Client: Which surface does this nanobody cover on its target, a STAS/SEC14 domain-containing protein from Hymenobacteraceae?

The target sequence is: MGYLTEENIKTGARAYTQALAEAGYKCVLNDTRLIIGSWDHSIDWVVNEWAPSAAKAGLKRFAMLANPESLGESSASTFLSEVKAFEARSFDNLDTARKWLAEAYTR

The starting nanobody is: QVQLVESGGGSVQAGGSLRLSCAASGNGYKLTRAGWFRQAPGKEREGVAALIAADGSTYYADSVKGRFTVSLDNAKNTVYLQMNSLKPEDTALYYCAALYLYRDPSPRAVVFEAYWGQGTQVTVSA

Consultant: It covers the target's C27 to D31 strand, the loops and helices beside it, and the N-terminus. The binder's CDR3 pairs with that strand through backbone hydrogen bonds, while CDR1 and CDR2 lie near the target's N-terminal end. Numbering is sequential along each chain and follows no antibody scheme. All structures and outcomes here are computed, and none has been measured.

Client: What happens with R33G/I52Y/V110G/F112M?

Consultant: This variant scores far below the start, which remains the incumbent, meaning the best design so far. Originally, binder R33 and I52 meet target M1, N8 and T11, while binder V110 and F112 pair with the strand and lean against target Y16, A19 and Y25. The variant cannot be placed reliably, so its contacts are unknown. Glycine may cost packing and loosen CDR3, but no single edit can be blamed.

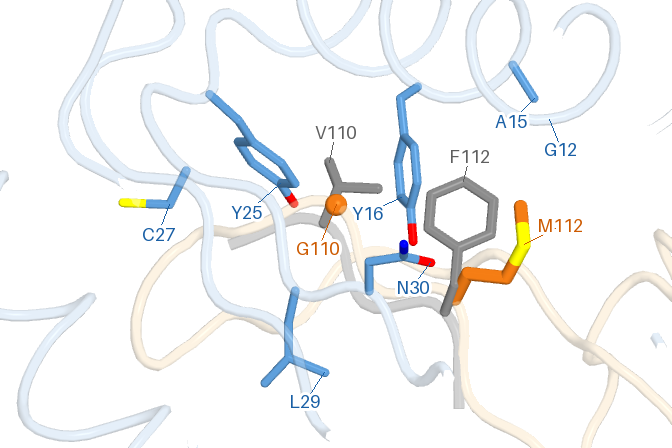
F112M and V110G near target Y16, Y25, C27 and L29, with old side chains in gray, new ones in orange and target residues in blue. In every panel, a dashed line is a polar contact in that particular model; the text follows the consensus of the predictions, so the two can differ.

Client: And Y59L, in CDR2?

Consultant: It is predicted to be tolerated, and the incumbent stays. The tyrosine rests against target N8, whereas leucine only grazes M1, Y3 and N8. Binder I52 also loses target T11, so these contacts seem to contribute little here.

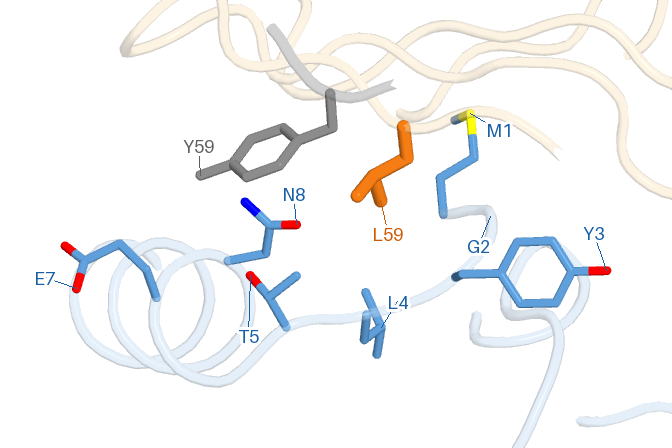
Y59L beside target M1, Y3 and N8.

Client: What about R108L, in CDR3?

Consultant: Predicted affinity is about the same, so it is not kept. Leucine lies against target Y25 and Y105 as arginine does, and the backbone hydrogen bond to Y105 persists. The positive charge appears dispensable.

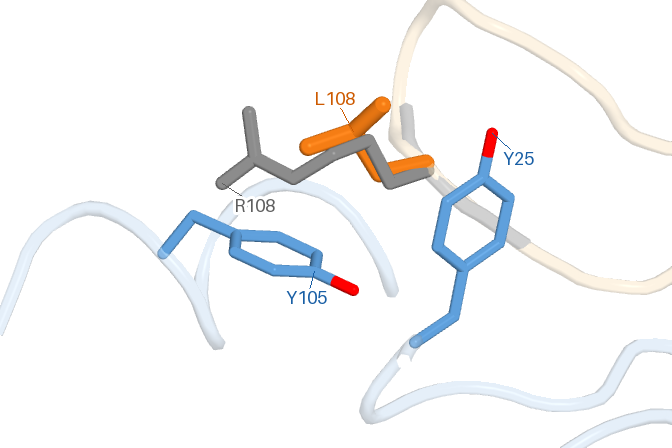
R108L beside target Y25 and Y105.

Client: How does F112N fare?

Consultant: It scores above the incumbent and replaces it. Phenylalanine at this CDR3 position contacts target Y16 and A19. Asparagine gives up A19 but stays against Y16 and adds a hydrogen bond to it, preserving the backbone pairing with target L29 and D31. A small amide plausibly suits the tyrosine's hydroxyl better than a ring does. Contacts also shift elsewhere, with binder L99 reaching target D31 and binder L101 reaching target Y16.

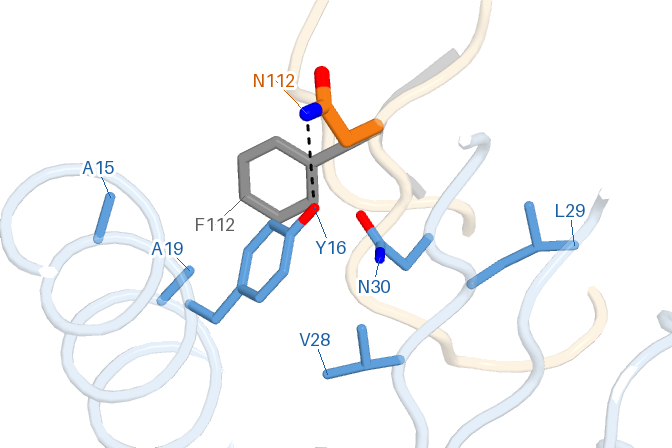
F112N among target Y16, A19 and L29.

Client: What does S106W do?

Consultant: It scores level with the incumbent and is left behind. Serine in CDR3 just brushes target R98, while tryptophan spreads over R98, K99 and A102 and makes a backbone hydrogen bond to R98. The extra contact brings no evident benefit.

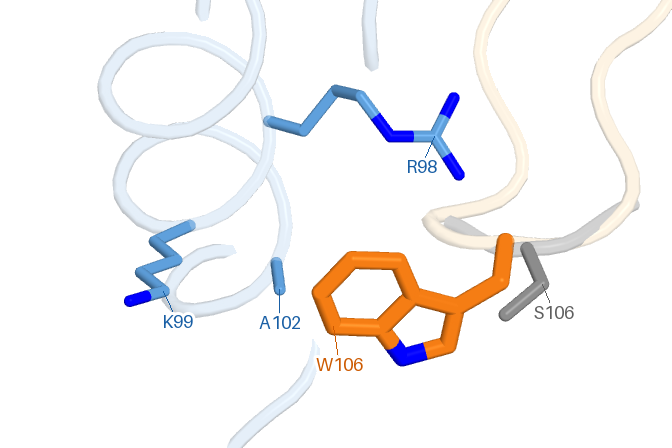
S106W beside target R98, K99 and A102.

Client: And R33F/A34V/I52F/D55S?

Consultant: Predicted affinity is higher, and these edits join F112N in the incumbent. In CDR1, position 33 trades target M1 for L34, and binder V34 has no lasting contact. In CDR2, F52 covers target Y3, L4 and N8, where isoleucine hardly reaches N8, and S55 gains a hydrogen bond to that same asparagine. Aromatic rings may fill this partly hydrophobic patch better, but the credit belongs to the set.

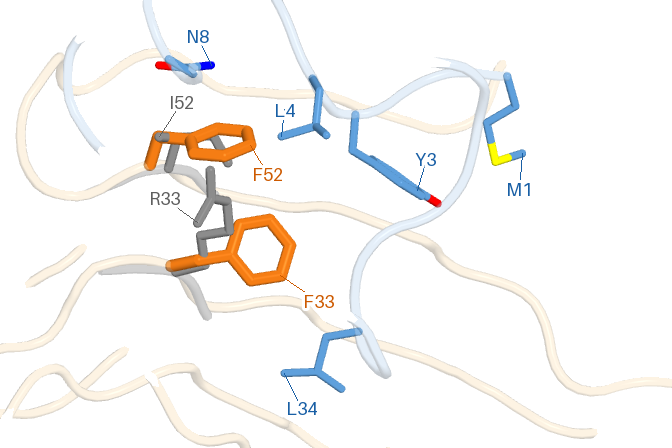
R33F and I52F among target M1, Y3, L4, N8 and L34.

Client: What comes of R108G?

Consultant: It is predicted to be tolerated, without displacing the incumbent. Side-chain contact with target Y25 and Y105 disappears, yet the backbone hydrogen bond to Y105 survives. That suggests the side chain adds little.

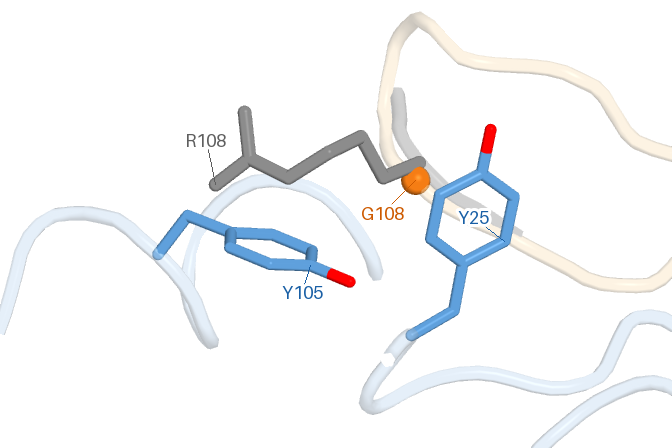
R108G near target Y25 and Y105.

Client: How about F52T/Y59W/L101N/R108Y?

Consultant: Predicted affinity is far lower, so the incumbent stands. Binder T52 loses target Y3 and L4, and binder S55 loses its hydrogen bond to target N8. Binder N101 scarcely reaches target Y16, which leucine sits against. Meanwhile, W59 retains target Y3 and Y108 keeps the arginine's contacts. Lost hydrophobic packing at binder positions 52 and 101 is a likely cause, though neither is isolated.

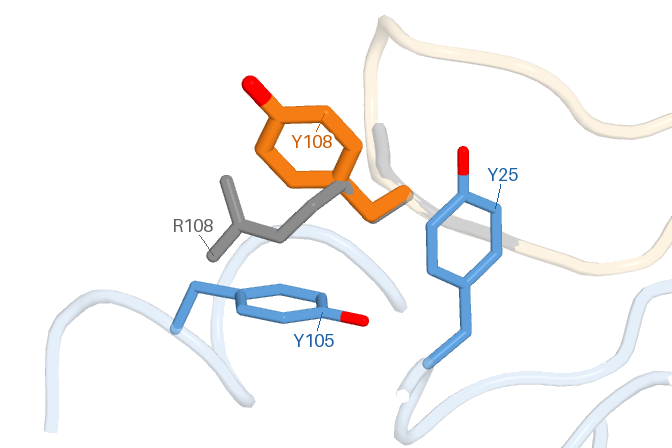
R108Y beside target Y25 and Y105.

Client: And F52G/S55F/S106T/R108D?

Consultant: This variant scores far below the incumbent and is dropped. Glycine removes the ring from target Y3, L4 and N8, phenylalanine at 55 forfeits the hydrogen bond to N8, and threonine loses the backbone bond that binder S106 now makes to target R98. Binder D108 keeps the old contacts. Emptying position 52 is again a suspect, but the other edits may contribute.

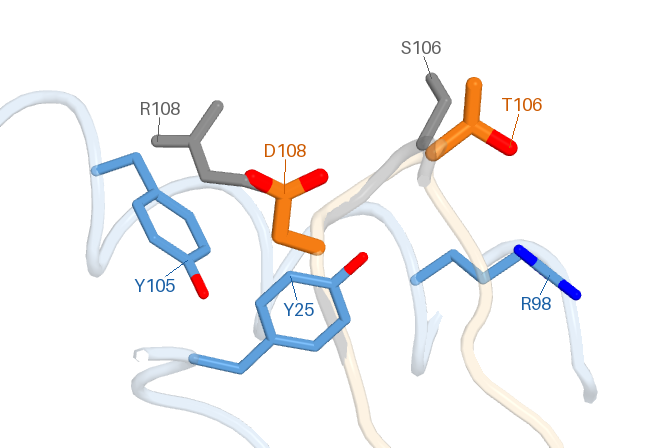
R108D and S106T near target Y25, R98 and Y105.

Client: What does R108K give?

Consultant: Predicted affinity is essentially unchanged, and arginine stays. Lysine offers a similar long, positively charged side chain to target Y25 and Y105, with the same backbone hydrogen bond.

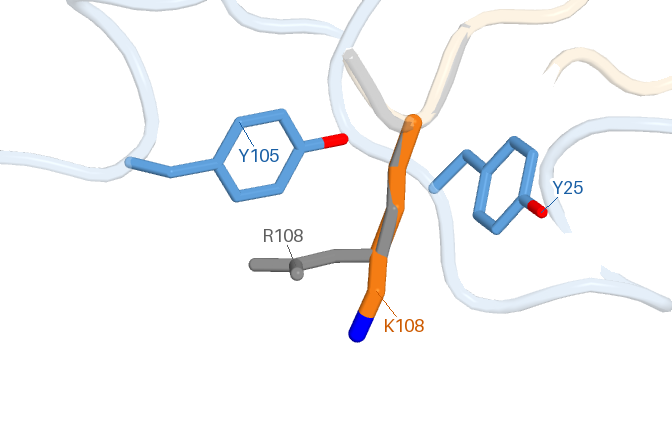
R108K with target Y25 and Y105.

Client: How does F52W/A54T/D104L/S106V compare?

Consultant: It is predicted to be damaging and is not carried forward. In CDR2, tryptophan exchanges target Y3 for I35, and threonine makes fuller contact with target T11. In CDR3, leucine removes the salt bridge from binder D104 to target R98, and valine loses the backbone bond to that arginine. Those polar losses may outweigh the new packing, although the effects cannot be separated.

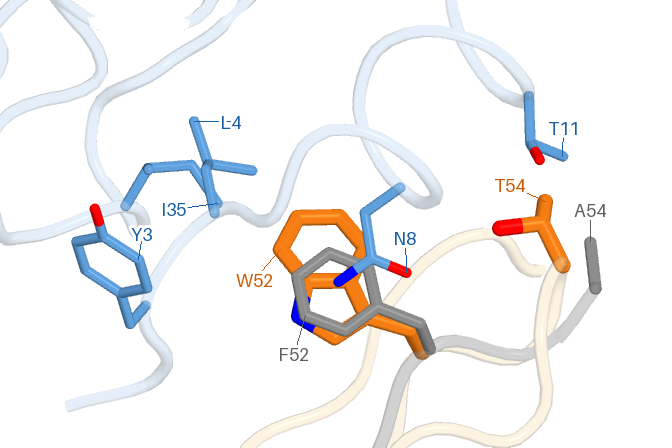
F52W and A54T among target Y3, L4, N8, T11 and I35.

Client: What about P107E, in CDR3?

Consultant: It scores about the same, leaving the incumbent in place. Proline lies against target R98 and A102, while glutamate keeps only R98. Despite the opposite charges, no salt bridge between them appears in the model.

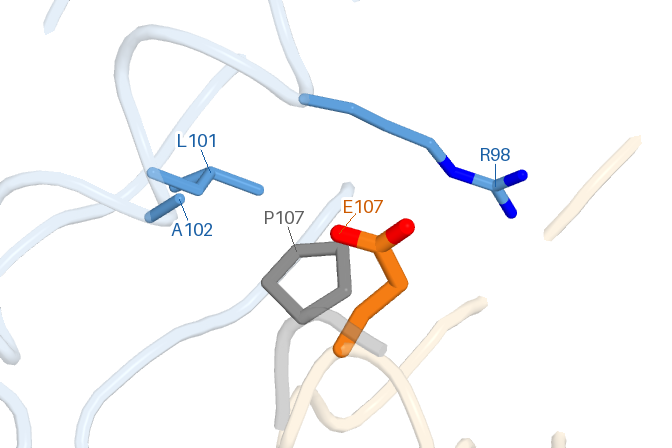
P107E near target R98, L101 and A102.

Client: And F33L?

Consultant: That edit is predicted to be tolerated, though phenylalanine stays. Leucine only skims target L34, which the ring contacts fully. An aromatic at binder position 33 therefore seems unnecessary for the gain from R33F/A34V/I52F/D55S.

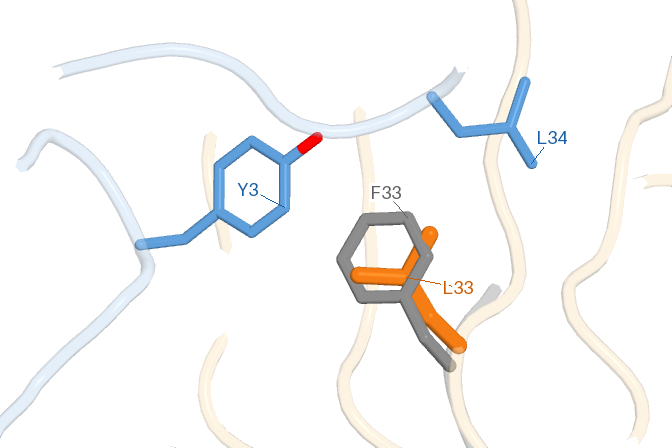
F33L beside target Y3 and L34.

Client: How does R108L fare on the present incumbent?

Consultant: Once more it scores level and is not adopted. The contacts with target Y25 and Y105 and the backbone bond all remain, so the intervening edits do not appear to make this position more demanding.

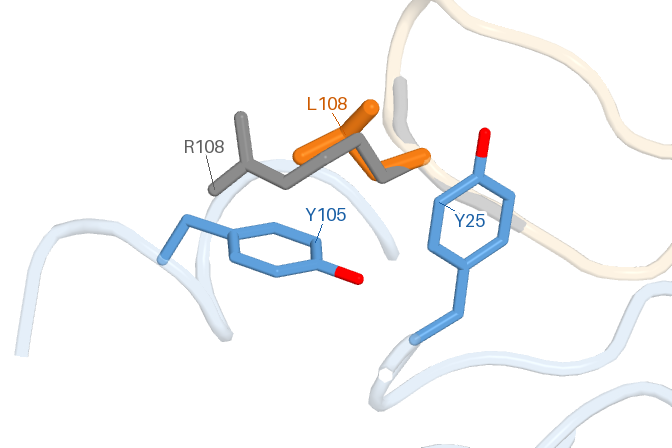
R108L alongside target Y25 and Y105.

Client: What happens with Y59M?

Consultant: Predicted affinity holds steady, and tyrosine is retained. Methionine swaps target M1 for G2 while staying against Y3. A flexible hydrophobic chain can apparently stand in for the ring.

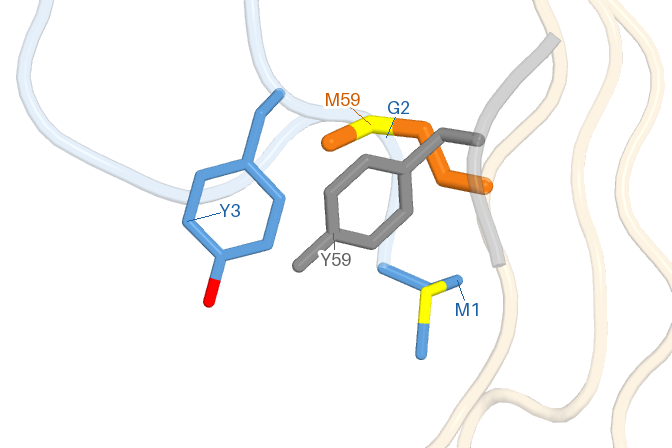
Y59M near target M1, G2 and Y3.

Client: And N112L?

Consultant: It scores far below the incumbent and is discarded. Leucine still contacts target Y16 and keeps the backbone pairing with L29 and D31, but its side chain cannot hydrogen-bond to Y16. Binder L99 also loses target D31. Since leucine is close to asparagine in size, and phenylalanine also scores below asparagine, the polar amide is probably what counts.

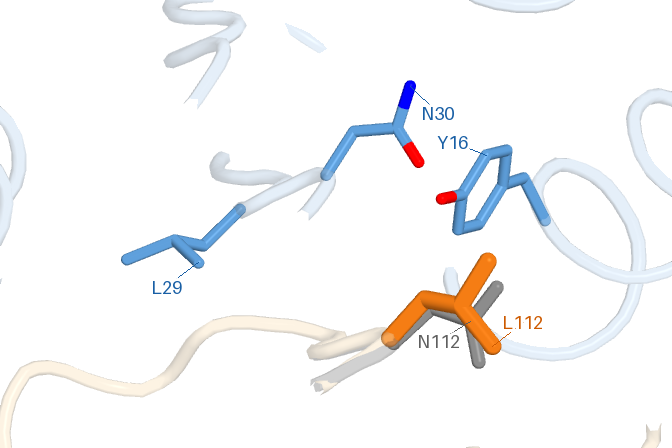
N112L beside target Y16, L29 and N30.

Client: What does E113D do?

Consultant: It is predicted to be tolerated, with no change of incumbent. This CDR3 glutamate lies at the fringe of target D31, R33 and L94, and the shorter aspartate settles against D31. The charge is conserved, and the closer contact makes no clear difference.

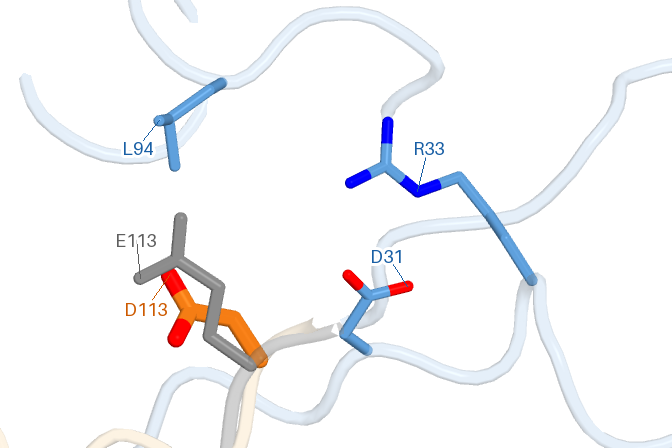
E113D near target D31, R33 and L94.

Client: How about P107Q?

Consultant: It scores on a par with the incumbent and is not kept. Glutamine stays against target R98 and hydrogen-bonds to its backbone, but loses A102. The salt bridge from binder D104 to target R98 also goes, so that bridge is either dispensable or compensated here.

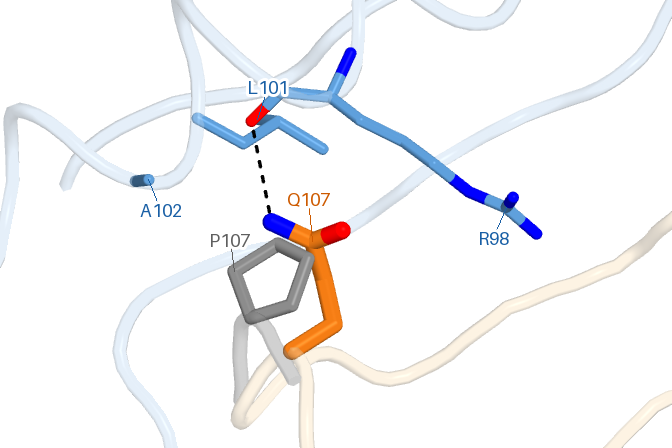
P107Q beside target R98, L101 and A102.

Client: And P107L?

Consultant: It is predicted to be advantageous, and this variant becomes the incumbent. Leucine keeps the proline's contacts with target R98 and A102 and adds target L101, although binder R103 loses target A23 and Y25. Because glutamate and glutamine bring no gain, the likely benefit is a larger nonpolar side chain fitting the hydrophobic face of this helix.

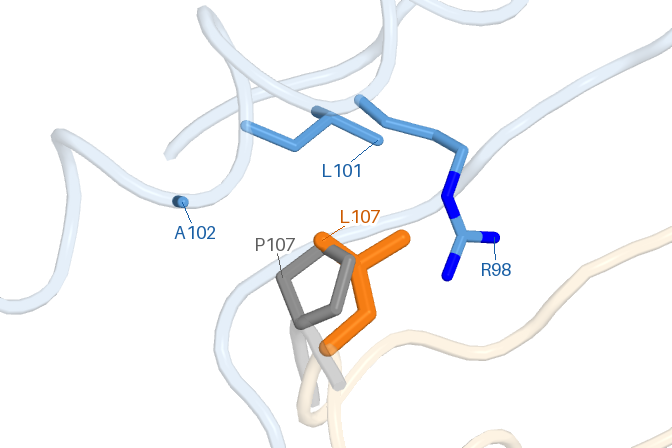
P107L with target R98, L101 and A102.

Client: Which design is best overall?

Consultant: The one carrying R33F/A34V/I52F/D55S/P107L/F112N. Its predicted affinity is far higher than that of the start, and its interface is modelled with confidence.

Its sequence is: QVQLVESGGGSVQAGGSLRLSCAASGNGYKLTFVGWFRQAPGKEREGVAALFAASGSTYYADSVKGRFTVSLDNAKNTVYLQMNSLKPEDTALYYCAALYLYRDPSLRAVVNEAYWGQGTQVTVSA

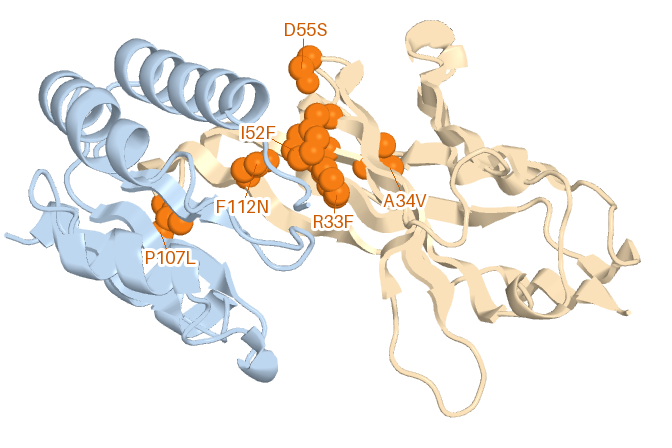
The whole final complex, with the target in pale blue, the binder in pale orange and side chains that differ from the start as orange spheres.

Client: What does this target want from a binder?

Consultant: The predictions favor a CDR3 that pairs with the target strand, with binder positions 110 and 112 bonding to the backbone of target C27, L29 and D31. The clearest side-chain preferences, each shown by a single edit, are asparagine at 112 to hydrogen-bond with target Y16, and leucine at 107 against target R98, L101 and A102.

They also favor hydrophobic cover over target Y3, L4, L34 and I35, supplied by binder F52, F33 and L99 and by framework F37 and W116. Support for phenylalanine at 52 comes only from combined edits, and leucine serves about as well at 33. Binder positions 59, 106, 108 and 113 accept the single edits tried without any predicted gain.

The main thing to avoid is a hydrophobic side chain at 112. Combinations that shrink binder position 52, put glycine at 110, make 101 polar or remove the acid at 104 also score lower, although the share of each edit is uncertain.